Client: My target is a TfoX/Sxy family protein from Pseudomonadota: MAVSEDYVDYVRELLAWVTGLGSKRMFGGVGMSSEGVSFAVLIDDTLYLKADDRNRPMFEAGGAEIFSYQRQGKTQTMSYWSVPGDVLEDPDLLRQWAETALDAAFRAKR

The starting antibody Fv is: VH: QVQLVQSGAEVKKPGASVKVSCKASGYTFTDYGIVWVRQAPGQGLEWMGDLELDIDLIFYSENFKGRVTMTRDTSTSTVYMELSSLRSEDTAVYYCARFDGYQSKLDHWGQGTLVTVSS VL: DIQMTQSPSSLSASVGDRVTITCQASQDIDKHLSWYQQKPGKAPKLLIYYADNLADGVPSRFSGSGSGQDYTLTISSLQPEDFATYYCLQYRSLPATFGQGTKLEIK

Where does it sit?

Consultant: The structures and binding changes here are all computed, not measured. Numbering runs sequentially along each chain; H: and L: mark the heavy and light chains, and target residues have no prefix.

The site centers on strand residues K24, R25 and M26 and the adjoining loop at F27 and G28. H:V35, H:F99, L:Y91, L:L94 and L:A96 gather around F27. CDR-H2 forms salt bridges with K24 and reaches M78 and Y80, while CDR-L3 meets the target's N-terminus.

Client: Would D to E at position H:31, G to A at H:101 and R to L at L:92 help or hurt?

Consultant: Hurt, by the prediction. In CDR-H1, H:E31 loses a backbone hydrogen bond to K24. In CDR-H3, H:A101 rests against K24 but gives up glycine's backbone pairing with R25. In CDR-L3, L:L92 removes a positive charge near R25, but trades a hydrogen bond to V3 for packing on A2. The lost bonds may explain it, though no single substitution can be blamed.

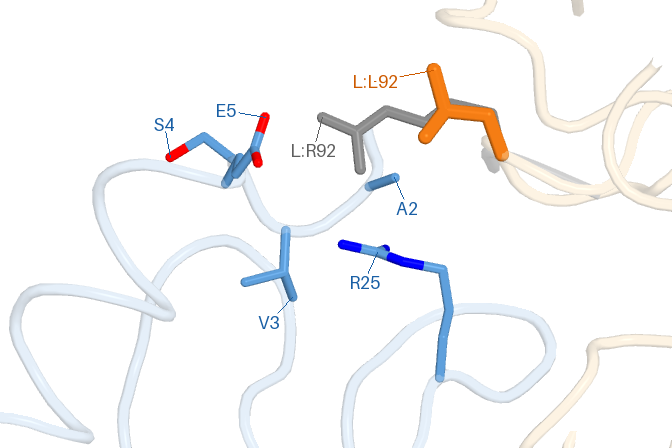
R to L at L:92 near A2, V3 and R25, with the old side chain gray, the new one orange and target residues blue. Each close-up shows one of several predicted models, with close polar atoms joined by dashes; a bond that most other predictions lack is treated as absent in the text.

Client: Is the variant with G to P at position H:101 and A to Q at L:96 a poorer binder?

Consultant: Yes, it is predicted to be far poorer, with no reliable placement on the target. Proline lacks a backbone NH and could disrupt the pairing with R25, while glutamine might crowd F27 where alanine fits. Both ideas are only inferences.

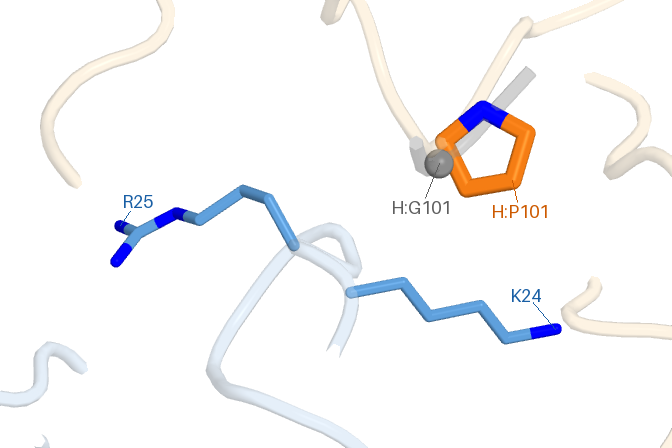
G to P at H:101, with K24 and R25.

Client: Would switching to I to T at position H:55 and S to E at H:104 improve our hit?

Consultant: Yes, a predicted improvement, and both carry forward. In CDR-H2, the smaller H:T55 packs against V41 and Y80 instead of M26 and Y80. In CDR-H3, H:E104 lies against R25, which serine only grazed, and L:Y91 now meets R25 too. An acid plausibly suits that arginine, but the credit belongs to the pair.

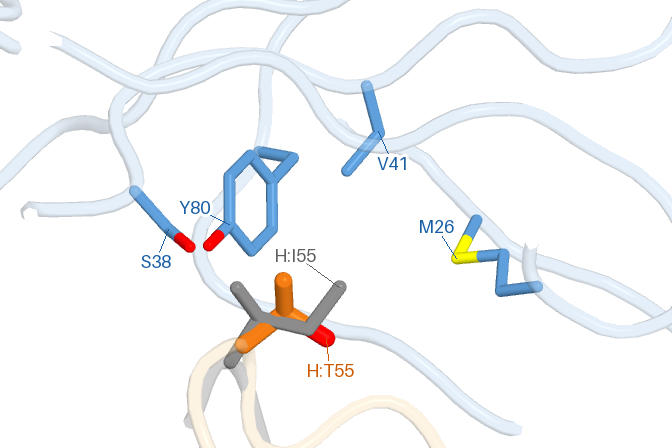
I to T at H:55, with M26, S38, V41 and Y80.

Client: Tell me what S to A at position L:93 does to the interaction.

Consultant: Nothing notable; the modelled interaction holds. Serine only brushes M1 and A2, and alanine does likewise while also skimming G28, so the hydroxyl seems dispensable. Serine stays.

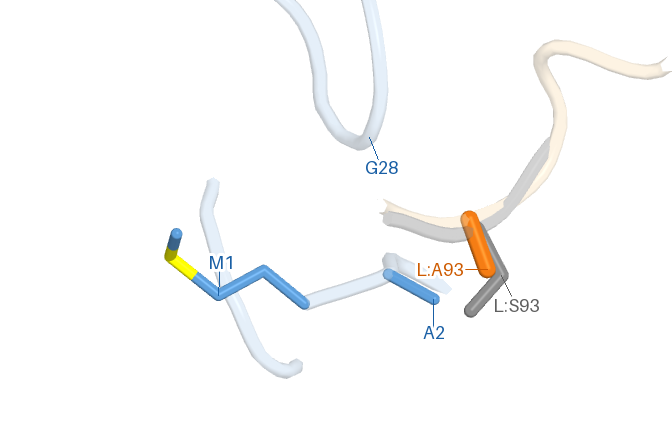
S to A at L:93, with M1, A2 and G28.

Client: Does E to D at position H:52 compromise binding relative to the best design so far?

Consultant: No, it's a computed improvement, and it is kept. Both acids pack against M26, but the neighboring H:D54 now also packs against K24. The shorter side chain may let CDR-H2 settle closer to that lysine.

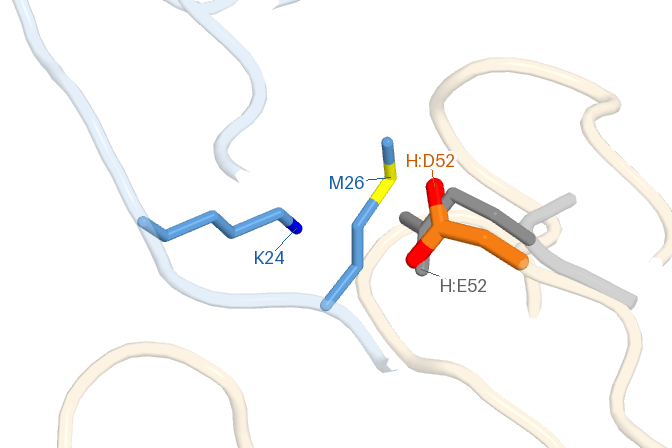
E to D at H:52, with K24 and M26.

Client: What's the binding outcome of F to Y at position H:59 with H to F at L:32?

Consultant: A large predicted reduction. H:F59 lies against M1 and F67, whereas tyrosine moves to F27 and G28 and hydrogen bonds to the G28 backbone. In CDR-L1, L:F32 touches R25 but cannot make histidine's hydrogen bond to it. H:F99 and L:Y91 also lose R25, so a disturbed setting for that arginine may contribute.

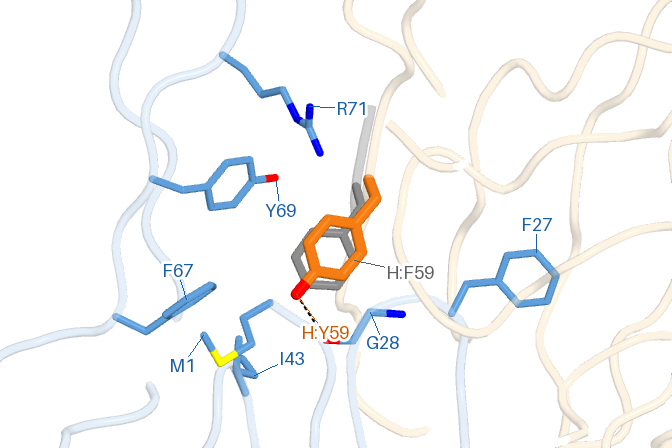
F to Y at H:59, with target residues including M1, F27, G28 and F67.

Client: Would L to A at position L:94 help or hurt?

Consultant: It is expected to hurt. Leucine covers M1, F27 and G28 and pairs its backbone with that of M1. Alanine loses the pairing and hardly reaches M1 and G28, suggesting that hydrophobic bulk holds this corner together.

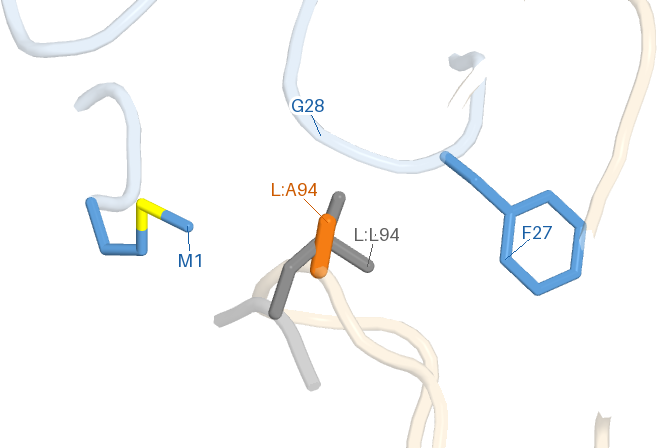
L to A at L:94, with M1, F27 and G28.

Client: Is the variant with I to L at position H:58 and L to W at L:94 poorer than the best design so far?

Consultant: Yes, poorer in the prediction. L:W94 keeps the M1 and F27 contacts but loses G28. H:L58 adds a backbone hydrogen bond to Y69 where isoleucine had no stable contact. Tryptophan may be too bulky, but the contacts don't clearly explain the decline.

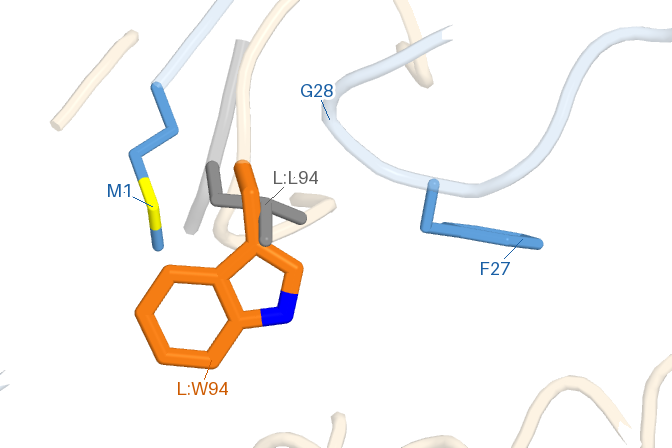
L to W at L:94, with M1, F27 and G28.

Client: Would adopting G to K at position H:101 and L to F at H:106 improve our hit?

Consultant: No, a major predicted setback. H:K101 touches R25 and M26, but loses the backbone pairing and brings a positive charge close to K24. H:D31 also loses its bond to K24. H:F106 meets F27 just as leucine does, so the lysine is the likelier cause.

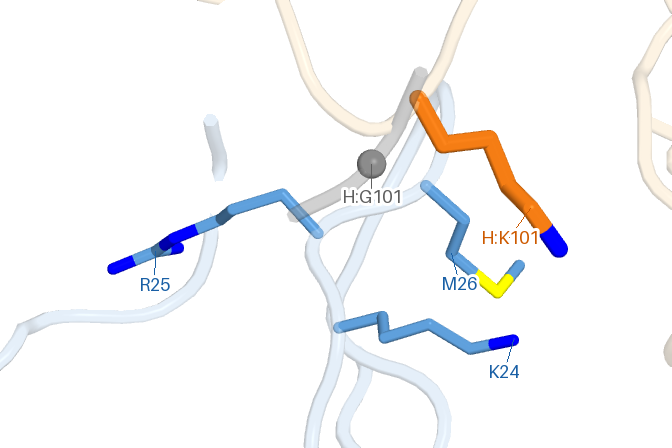
G to K at H:101, with K24, R25 and M26.

Client: What do D to S at position H:54, G to A at H:101 and L to S at L:89 do?

Consultant: They greatly loosen the modelled interaction, and the antibody shifts on the target. H:S54 offers K24 a hydrogen bond in place of a salt bridge, H:A101 again loses the R25 pairing, and L:S89 gives up a faint contact with F27. Weaker anchoring along the strand is a plausible reason.

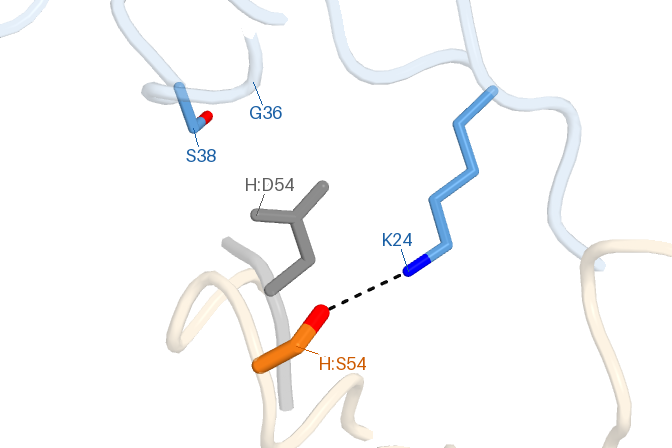
D to S at H:54, with K24, G36 and S38.

Client: Do D to W at position H:31, Y to Q at H:32 and L to A at L:89 compromise binding?

Consultant: Yes, severely, according to the prediction. H:W31 loses the backbone bond to K24, while H:Q32 and L:A89 lose light contacts with K24 and F27, respectively. L:Y91 also leaves R25 and L:L94 releases M1, so the disruption seems to spread beyond the substituted positions.

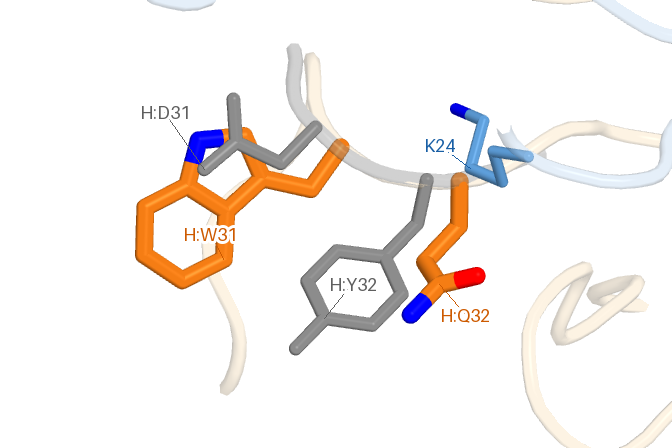
D to W at H:31 and Y to Q at H:32, with K24.

Client: What's the binding outcome of L to I at position L:94?

Consultant: No meaningful shift is predicted. Isoleucine preserves the M1 backbone pairing and the packing on M1, F27 and G28, so either medium-sized aliphatic residue appears to fit. Leucine stays.

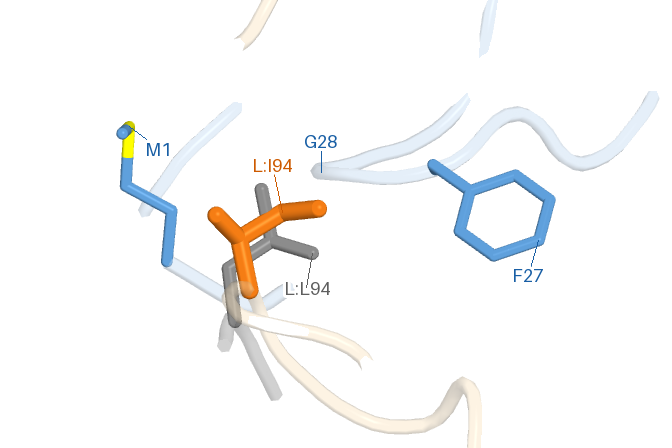
L to I at L:94, with M1, F27 and G28.

Client: Would D to K at position H:31, D to E at H:52 and R to S at L:92 help or hurt?

Consultant: Neither, really, as computed, so none is kept. H:K31 retains the backbone bond to K24 despite the reversed charge. H:E52 still meets M26, but H:D54 no longer packs on K24. L:S92 sheds both the V3 bond and the charge near R25, and L:Y91 gains a backbone pairing with G28. Gains and losses may cancel.

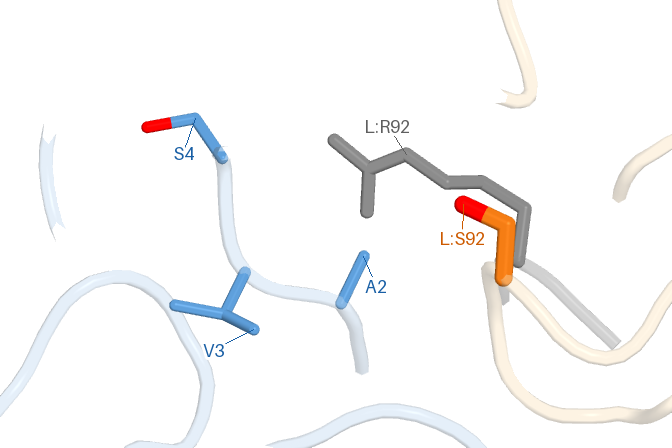
R to S at L:92, with A2, V3 and S4.

Client: Is the variant with Y to R at position L:91 and L to P at L:94 a poorer binder?

Consultant: Yes, a much poorer one is predicted. L:R91 keeps F27 but loses tyrosine's packing on R25, and L:P94, lacking a backbone NH, loses M1. H:V35 and H:F99 also come away from F27. A new salt bridge between H:E104 and R25 apparently cannot compensate.

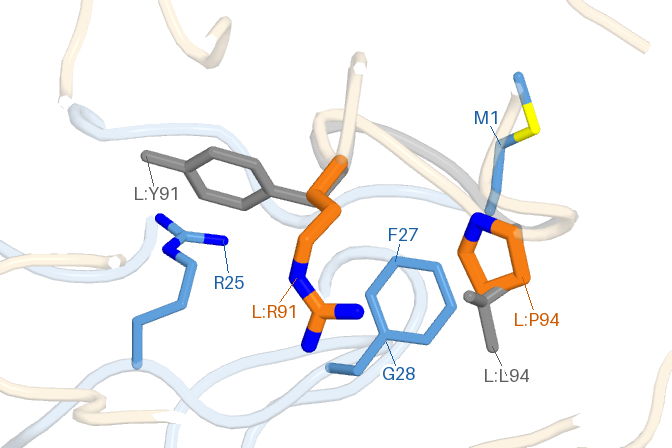
Y to R at L:91 and L to P at L:94, with M1, R25, F27 and G28.

Client: Would moving to D to K at position H:31, G to A at H:33 and R to F at L:92 improve our hit?

Consultant: Yes, a predicted improvement, and all three are kept. H:K31 trades the K24 bond for one to the G36 backbone. H:A33, like glycine, has no stable target contact. L:F92 gives up the V3 bond, packs on A2 and removes the charge near R25, while L:Y91 pairs with the G28 backbone. Relieved repulsion may help, but leucine and serine also removed that charge in variants that did not improve, so I credit the combination.

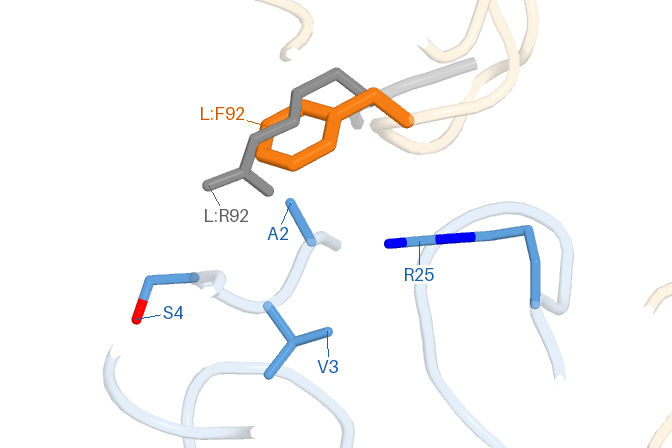
R to F at L:92, with A2, V3, S4 and R25.

Client: Which design is best overall?

Consultant: That variant, predicted to bind far better than the start, with a confidently modelled interface. It carries H:K31, H:A33, H:D52, H:T55, H:E104 and L:F92: VH: QVQLVQSGAEVKKPGASVKVSCKASGYTFTKYAIVWVRQAPGQGLEWMGDLDLDTDLIFYSENFKGRVTMTRDTSTSTVYMELSSLRSEDTAVYYCARFDGYQEKLDHWGQGTLVTVSS VL: DIQMTQSPSSLSASVGDRVTITCQASQDIDKHLSWYQQKPGKAPKLLIYYADNLADGVPSRFSGSGSGQDYTLTISSLQPEDFATYYCLQYFSLPATFGQGTKLEIK

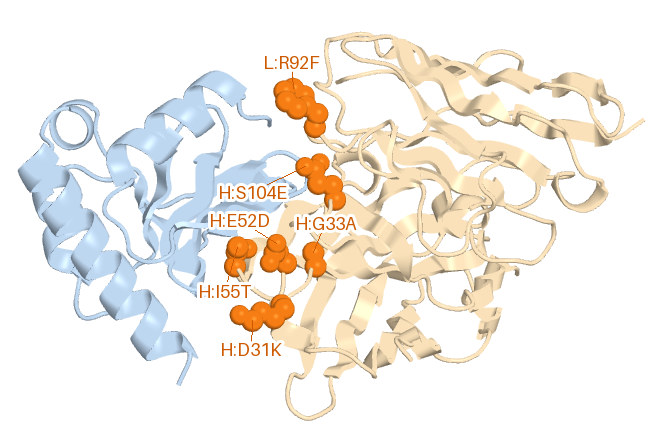
The whole final complex, with the target pale blue, the binder pale orange and side chains that differ from the start as orange spheres.

Client: So what does this target want from a binder?

Consultant: The predictions favor acids facing K24, with aspartate at H:52 and H:54. Around R25, they favor glycine at H:101 for backbone pairing, histidine at L:32 for a hydrogen bond, and packing from H:F99, L:Y91 and H:E104. F27 suits a largely hydrophobic surround, including H:V35, H:F99, L:Y91 and the small L:A96. M1 favors leucine or isoleucine at L:94, alongside H:F59, while H:T55 and H:L57 cover M26, V41 and Y80.

They argue against alanine at L:94. Less certainly, since these substitutions came with others, they also disfavor replacing H:G101, removing the acid at H:54, putting tryptophan or proline at L:94, and adding positive charge at H:101 or L:91, beside K24 and R25.